# Editing a minibinder against the cobalt chelatase CbiK

Target, CbiK: MKKEDAVLVVSFGTSYNDSRKKTIEAIEKTIAGHFHDYEFHRAFTSRVIIQILEKRDSIAVDGVSEAMERLFNQGIKRVLIQPTHVMSGEEFDAMMEEMRPYEAAFEAVAVGAPLLTSEADYERLVRILAEDTKEFDAEGTEIILMGHGTEHSANEVYVRLAEEFKKQGYSRYHVGTVEAVPSLEDMKREVDRTGAHRVVLQPLMIVAGDHANNDMAGDEEGSWKSVFQSAGYDVVCRLKGLGELEGIRESFLEHAKMAVRSLTLK

Starting binder, 71 residues: MSLEEMDKEIPEDLQKLFVDFFLEFEKQAKEKGGTSTPEAKELFKELAKFFGFDPKQLEFGKKMMLFNFGN

Modelled complex:
Amino acid sequence: MKKEDAVLVVSFGTSYNDSRKKTIEAIEKTIAGHFHDYEFHRAFTSRVIIQILEKRDSIAVDGVSEAMERLFNQGIKRVLIQPTHVMSGEEFDAMMEEMRPYEAAFEAVAVGAPLLTSEADYERLVRILAEDTKEFDAEGTEIILMGHGTEHSANEVYVRLAEEFKKQGYSRYHVGTVEAVPSLEDMKREVDRTGAHRVVLQPLMIVAGDHANNDMAGDEEGSWKSVFQSAGYDVVCRLKGLGELEGIRESFLEHAKMAVRSLTLK
Amino acid sequence: MSLEEMDKEIPEDLQKLFVDFFLEFEKQAKEKGGTSTPEAKELFKELAKFFGFDPKQLEFGKKMMLFNFGN
């Protein structure tokens, strides 16, 4: 029978094959596995990354507009869109702008939330991360999560996540950003006050890419690793993207499941 | 202007220029020990000059390098 429902998973994208497989594709597989009766499709929002993949690897990936057009031409009537973004920031806004012209072409379009949207999302993320890092949550050790940071108002998610860690009684967790606040300087100030001798650094990013390998874990003077080592700390770097965690992939699935309810009620 | 907004607004011909730039950068940087070394940062500057980037294009190039490796 011809499918009339589709699930479209949308990411900014990455040109790094191993990272893409461990994170973005793993999320896609989790969502597609649940929505097995839906037509599955993926899209990337980065036109440059799409072209890199085509030219270097002969891998074809639709942009959002191309994906919506393809689904319409296949006879799809209802589209469930799940982004793989951490927050409702610049990436999410760009996706929404690109898909907007196509909303009227379908009987219904539903959009799942980014990872950190509701209070329940913060509560869940803290539990997932605390479990993932529990071997390090001990006296003398502080755990720092490093996000991208953004000039977009969504940057407030980092402070709210830090507050949720404290609310749940996880006092050794700190949340900082590469490009915004809280900064590395803020992180060092926070950790210095604890009297700890050991710092664990882990990315707060779907993909543990070059930021994690260089800005966080690099050997250069300005890396987070180097700054804390120079201050006398023992430093552990965990090069593990959020998308590698089953709980994170399940969180995106739950957002898709919540969104599909509005699709099927119409 | 955000990376996503810049990426969306780039004309098709310029998109191809950036693709060529990034592929060449990746190739040469790996030969010199990786894409995030001091040598790679100098390589980025040399290649951006060779490709004739204006200030707006340089801003995009820097943001895409940072974001793409951090994904």

The site on CbiK included a helix bearing hydrophobic Val48, Ile49 and Ile52, followed by basic Lys55 and Arg56. The target also presented a loop from Phe12 to Tyr16, acidic Glu90 and Glu91, and loops carrying His148, Glu179 and the stretch from Met205 to Glu220.

All structures and binding effects here were computed, and confirming them would take experiments. Every edited residue belongs to the binder.

## Phe22→Met/Phe60→Arg/Phe67→Lys

This mutant replaced three aromatic rings. Phe22, in helix 2, had rested against target Val48 and Ile52, while Phe60 and Phe67, in helix 4, met target Val48 and Phe12, respectively. Computed binding went down, and the starting design was kept. No reliable pose emerged, but charged side chains probably suited these hydrophobic partners poorly.

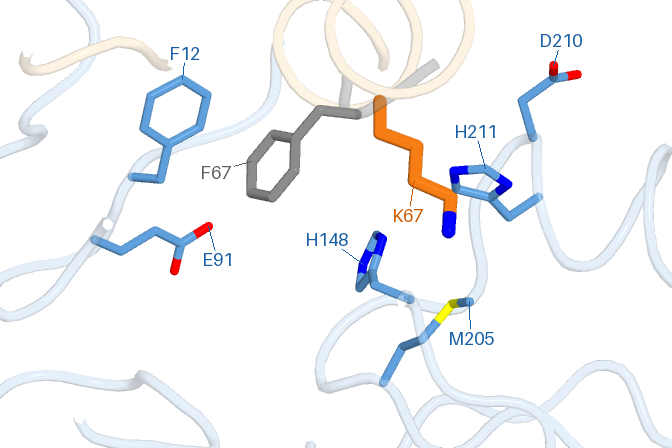
Phe67→Lys near target Phe12, Glu91 and His148, with the old side chain gray, the new one orange and target residues blue. Dashes in these pictures mark polar contacts in a single prediction; the text counts only contacts that most of the models share.

## Thr35→Ile/Phe67→Tyr/Asn71→Gln

Loop residue Thr35 had grazed target Tyr16, Phe67 lay against target Phe12, and terminal Asn71 brushed target Ala208 and Gly209. The edits were predicted to stabilize the complex and were carried forward. Tyr67 kept the ring contact, Ile35 had no steady partner, and Gln71 settled against target Val207 and Ala208. Glutamine's extra reach may have helped, though its effect was not isolated.

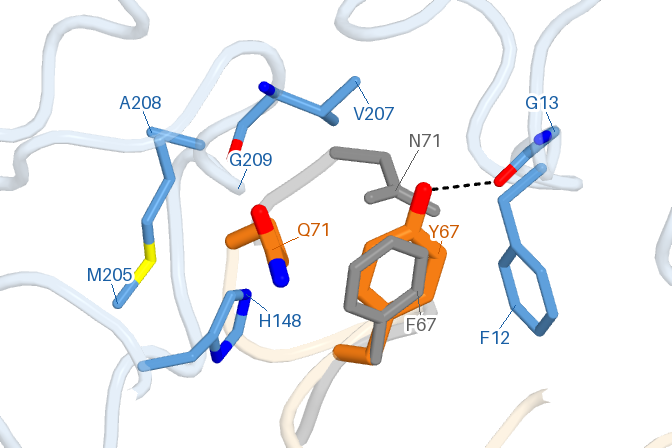
Asn71→Gln and Phe67→Tyr with target Phe12, Val207 and Ala208.

## Glu4→Arg/Glu5→Arg/Lys63→Val

In helix 1, Glu4 had touched target Phe12 and Glu91, and Glu5 sat against target Glu90. Lys63, in helix 4, formed a salt bridge with target Glu179. Computed binding fell sharply, leaving no dependable pose. Arginines beside an acidic patch look attractive, but their bulk or the loss of the bridging lysine may have outweighed any benefit.

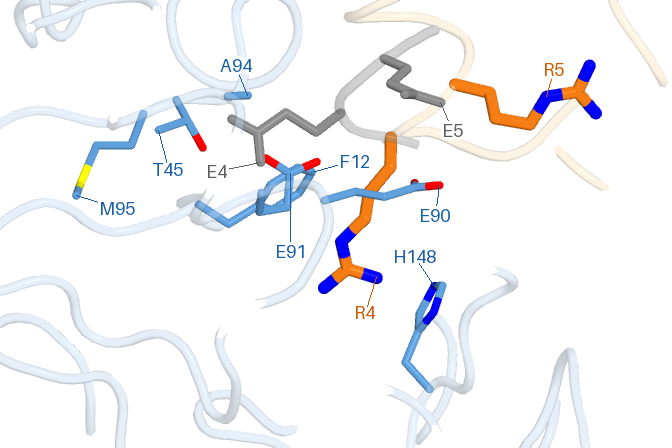
Glu4→Arg and Glu5→Arg near target Phe12, Glu90 and Glu91.

## Ser2→Glu/Glu26→Asp/Gly70→Leu

Ser2 had hydrogen-bonded to target Glu90, Glu26 in helix 2 paired with target Arg56, and Gly70 shared a backbone hydrogen bond with target Ala212. The changes were predicted to destabilize the complex greatly, and the pose was uncertain. Possible causes included charge repulsion at position 2, shorter reach at 26 and lost glycine flexibility in the terminal loop.

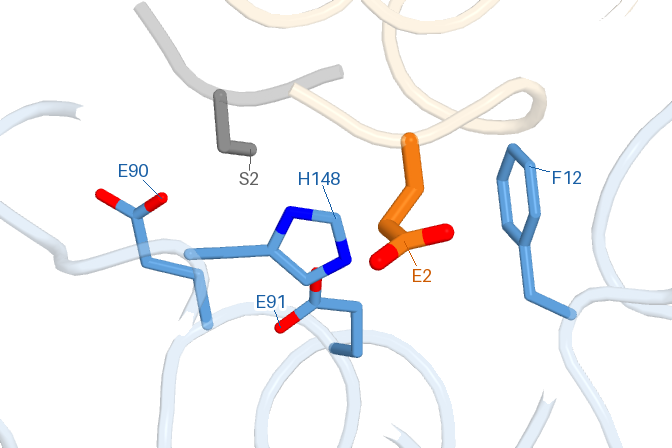
Ser2→Glu beside target Glu90 and Glu91.

## Leu3→Ile/Asp7→Glu/Ser36→Asn

In helix 1, Leu3 had contacted target Phe12, while Asp7 hydrogen-bonded to target Ser46 and the backbone of Arg47 and Val48. Loop residue Ser36 skimmed target His211. Computed binding went up, making this the best design so far.

Ile3 stayed on target Phe12, and Asn36 made only glancing contacts. Glu7 kept the bonds to target Ser46 and Arg47 and leaned on Val48. The pose shifted, bringing binder Glu4 against target Thr45, and binder Leu66 against target His148 and Glu179. The gain may have come from this overall reseating.

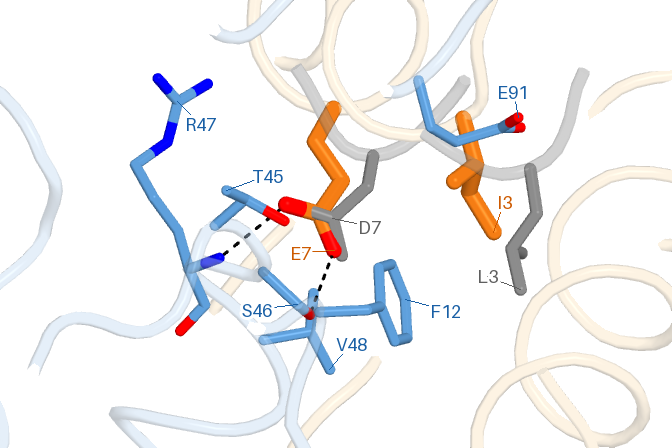
Asp7→Glu and Leu3→Ile with target Phe12, Ser46, Arg47 and Val48.

## Glu7→Gln/Lys63→Asn/Phe69→Trp

Glu7 had bonded to target Ser46 and Arg47, and Lys63 paired with target Glu179. Phe69, in helix 4, lay against target Tyr16 and Ala212. A large drop in computed binding followed, with no trustworthy pose. Neutral amides may have weakened the charged interactions, and tryptophan may have been too bulky.

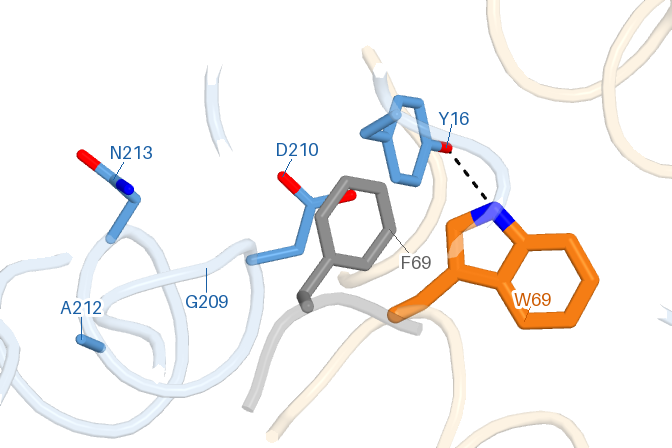
Phe69→Trp near target Tyr16, Gly209 and Ala212.

## Glu7→Asn/Asn68→Asp/Gln71→Arg

All three original residues made hydrogen bonds: Glu7 to target Ser46 and Arg47, Asn68 in helix 4 to target Thr14 and Ser15, and Gln71 to target Gly13, His148, Ile206 and Val207. This mutant was predicted to destabilize the complex severely. Asp68 still bonded to the same residues, but Asn7 lost its hydrogen bonds and Arg71 hardly reached the target, suggesting that those two edits cost more.

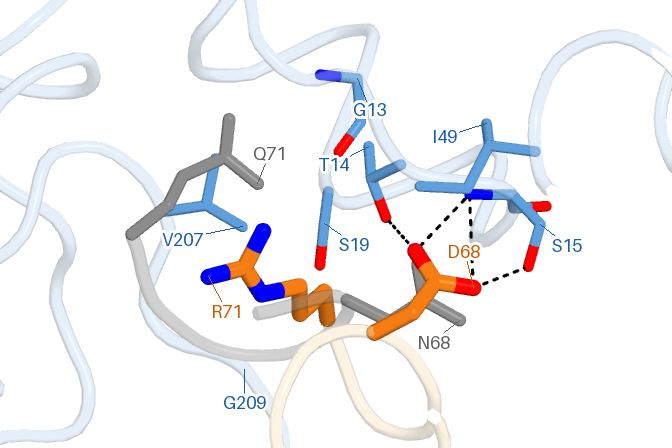
Asn68→Asp and Gln71→Arg with target Thr14, Ser15 and Val207.

## Lys8→Asp/Ile35→Tyr/Phe69→Ile

Lys8, in helix 1, had only brushed target Arg47 and Glu98. Ile35 by now touched target Tyr16 and His211, and Phe69 met target Tyr16 and Ala212. Computed binding went down steeply. Asp8 had no steady partner, while Tyr35 and Ile69 kept only target Tyr16. Binder Gln71 also lost contacts with target Phe12, Gly13 and Val207, so a loosened C-terminus may have contributed.

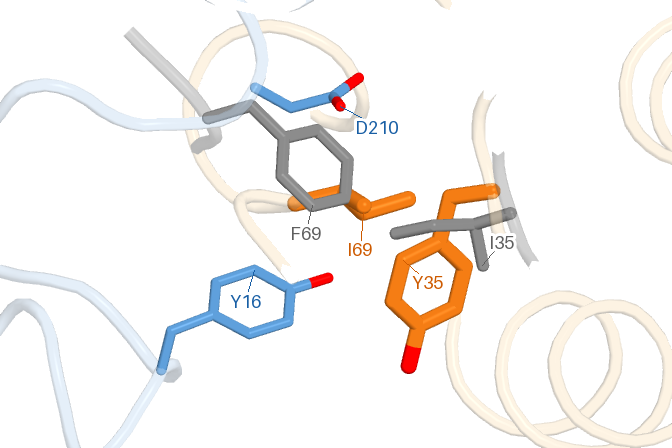
Phe69→Ile and Ile35→Tyr beside target Tyr16 and Asp210.

## Glu5→Arg/Lys8→Tyr/Asn68→Leu

Glu5 and Lys8 had little contact with CbiK, whereas Asn68 hydrogen-bonded to target Thr14 and Ser15. The prediction was a strongly destabilized complex. Arg5 and Tyr8 stayed peripheral. Leu68 lay against target Ile49 and Ile52, but its side chain could not hydrogen-bond. That may explain why the pose shifted, parting binder Phe60 from target Val48 and binder Met64 from target Phe12.

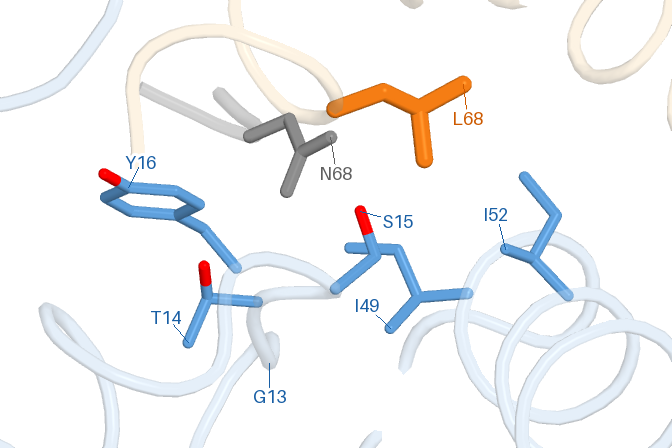
Asn68→Leu among target Thr14, Ser15, Ile49 and Ile52.

## Glu7→Val/Val19→Leu/Asp20→Glu

Glu7 had engaged target Ser46 and Arg47. In helix 2, Val19 nestled among target Val48, Gln51 and Ile52, and Asp20 formed a salt bridge with target Lys55. Computed binding fell far below that of the best design so far, and the binder could not be placed reliably. Valine lacks glutamate's hydrogen-bond acceptors, a plausible cause, although the longer helix 2 residues may also have fitted badly.

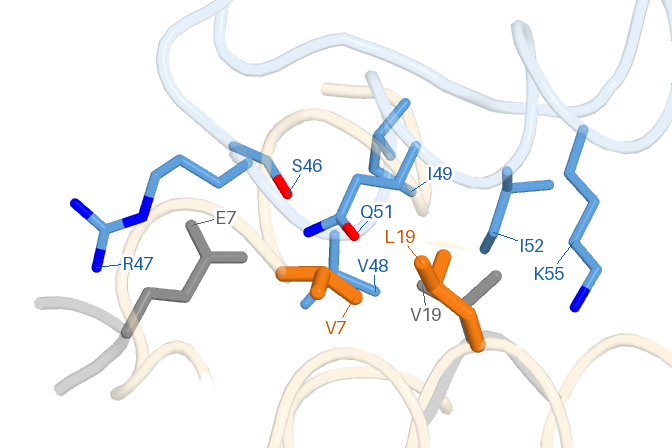
Glu7→Val and Val19→Leu with target Ser46, Val48, Gln51 and Ile52.

## Phe60→Tyr/Gly61→Leu

In helix 4, Phe60 had leaned on target Val48, and Gly61 had no lasting target contact. Together the edits raised computed binding, and both were kept. Tyr60 held the same contact and Leu61 gained none, although binder Pro38 now met target Glu220. The local contacts did not explain the gain; replacing glycine may have steadied the helix.

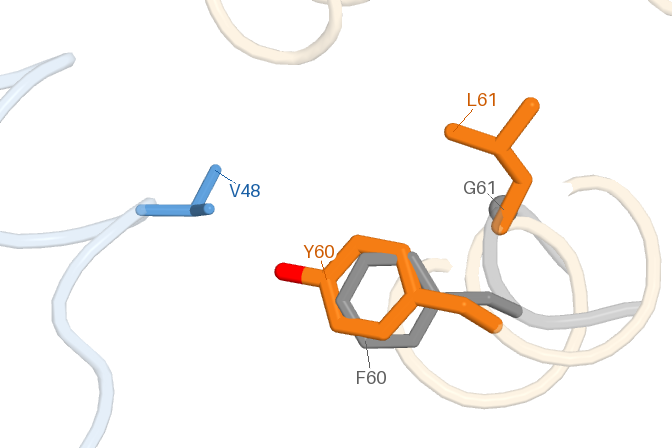
Phe60→Tyr and Gly61→Leu with target Val48.

## Glu4→Thr/Val19→Trp

Glu4 had touched target Phe12 and hydrogen-bonded to Thr45, close to the like charge of target Glu91. Val19 sat against target Val48, Gln51 and Ile52. The pair was predicted to destabilize the complex greatly, and no convincing pose was found. Tryptophan may have overfilled valine's space, while threonine may have been too short to keep glutamate's contacts.

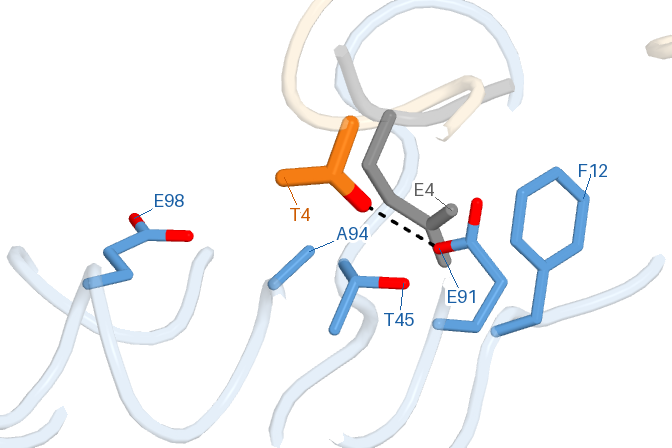
Glu4→Thr near target Phe12, Thr45 and Glu91.

## Ile35→Tyr/Phe69→Ile/Gln71→Thr

Ile35 and Phe69 had both contacted target Tyr16, and the backbone of Gln71 bonded to target His148. Computed binding was essentially unchanged, so the edits were not adopted. Tyr35 touched target Tyr16 and His211, Ile69 touched target Ala212, and Thr71 met target Phe12 and made a backbone bond to Val207. The first two edits had earlier accompanied a large loss, so their effect may depend on the surrounding sequence, or Lys8→Asp may have caused that loss.

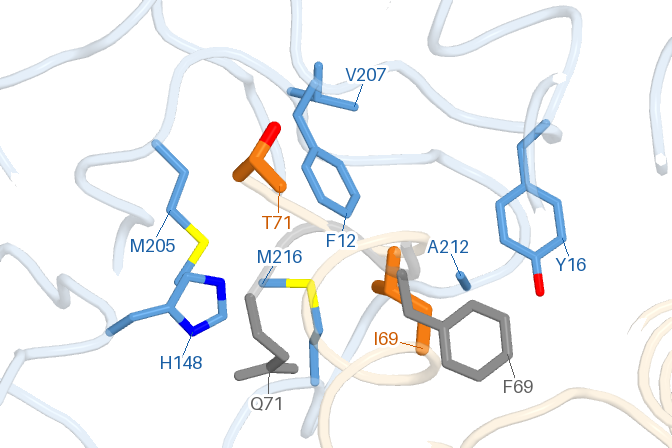
Gln71→Thr and Phe69→Ile with target Phe12, Tyr16, Val207 and Ala212.

## Leu23→Lys/Asn36→Leu/Lys41→Tyr

Leu23, in helix 2, had lain along target Lys55 and Arg56, and Asn36 against target His211 and Asn214. Lys41, in helix 3, paired with target Glu220. Computed binding plunged, and the pose was unresolved. Adding a positive charge beside basic residues while removing one beside an acid probably worked against the site's charge pattern.

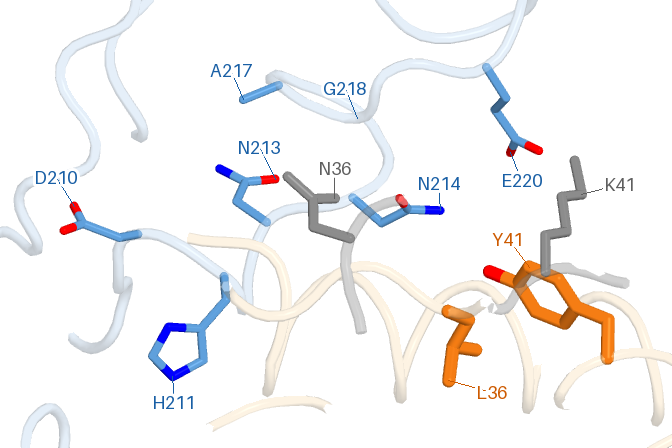
Asn36→Leu and Lys41→Tyr near target His211, Asn214 and Glu220.

## Glu26→Gln/Asn36→Ser

Glu26 had formed a salt bridge with target Arg56, while Asn36 touched target His211 and Asn214. These edits were predicted to destabilize the complex and were dropped. Gln26 made only a hydrogen bond to that arginine, Ser36 merely grazed its neighbours, and binder Pro38 left target Glu220. Both the lost charge and the looser loop contacts may have mattered.

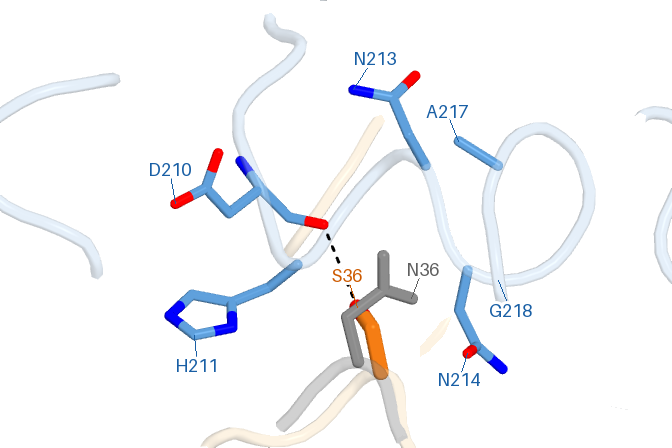
Asn36→Ser beside target His211 and Asn214.

## The final design and what CbiK wants from a binder

The best design overall: MSIEEMEKEIPEDLQKLFVDFFLEFEKQAKEKGGINTPEAKELFKELAKFFGFDPKQLEYLKKMMLYNFGQ

It carried Leu3→Ile/Asp7→Glu/Thr35→Ile/Ser36→Asn/Phe60→Tyr/Gly61→Leu/Phe67→Tyr/Asn71→Gln. Its computed binding was far above the starting design's, and its interface was predicted with confidence.

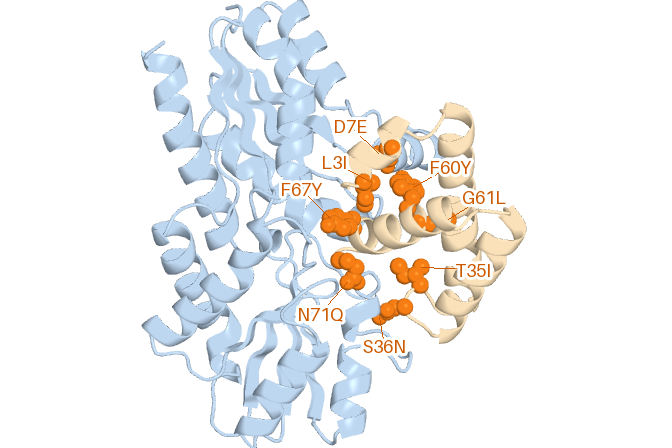
The final complex, with the target pale blue, the binder pale orange and side chains that differ from the start as orange spheres.

Because edits came in groups, preferences at single positions remain inferences. The predictions favored hydrophobic cover for target Phe12, Val48, Ile49 and Ile52, supplied by binder Ile3, a compact Val19, Met64 and aromatic rings at 22, 60 and 67. Binder Ile35 and Phe69 covered target Tyr16, with some tolerance for alternatives, and helix-friendly Leu61 was favored together with Tyr60.

Among polar binder residues, the predictions favored an acid at 7 for target Ser46 and the adjoining backbone, asparagine at 68 for target Thr14 and Ser15, asparagine at 36, and a neutral polar residue at 71. They also favored matched charges: acids at binder 20 and 26 facing target Lys55 and Arg56, and lysines at binder 41 and 63 facing target Glu220 and Glu179.

The changes to avoid, judging by computed binding, were replacing interface rings with charges, removing the acid at 7, breaking the salt bridges, and putting tryptophan at 19 or 69.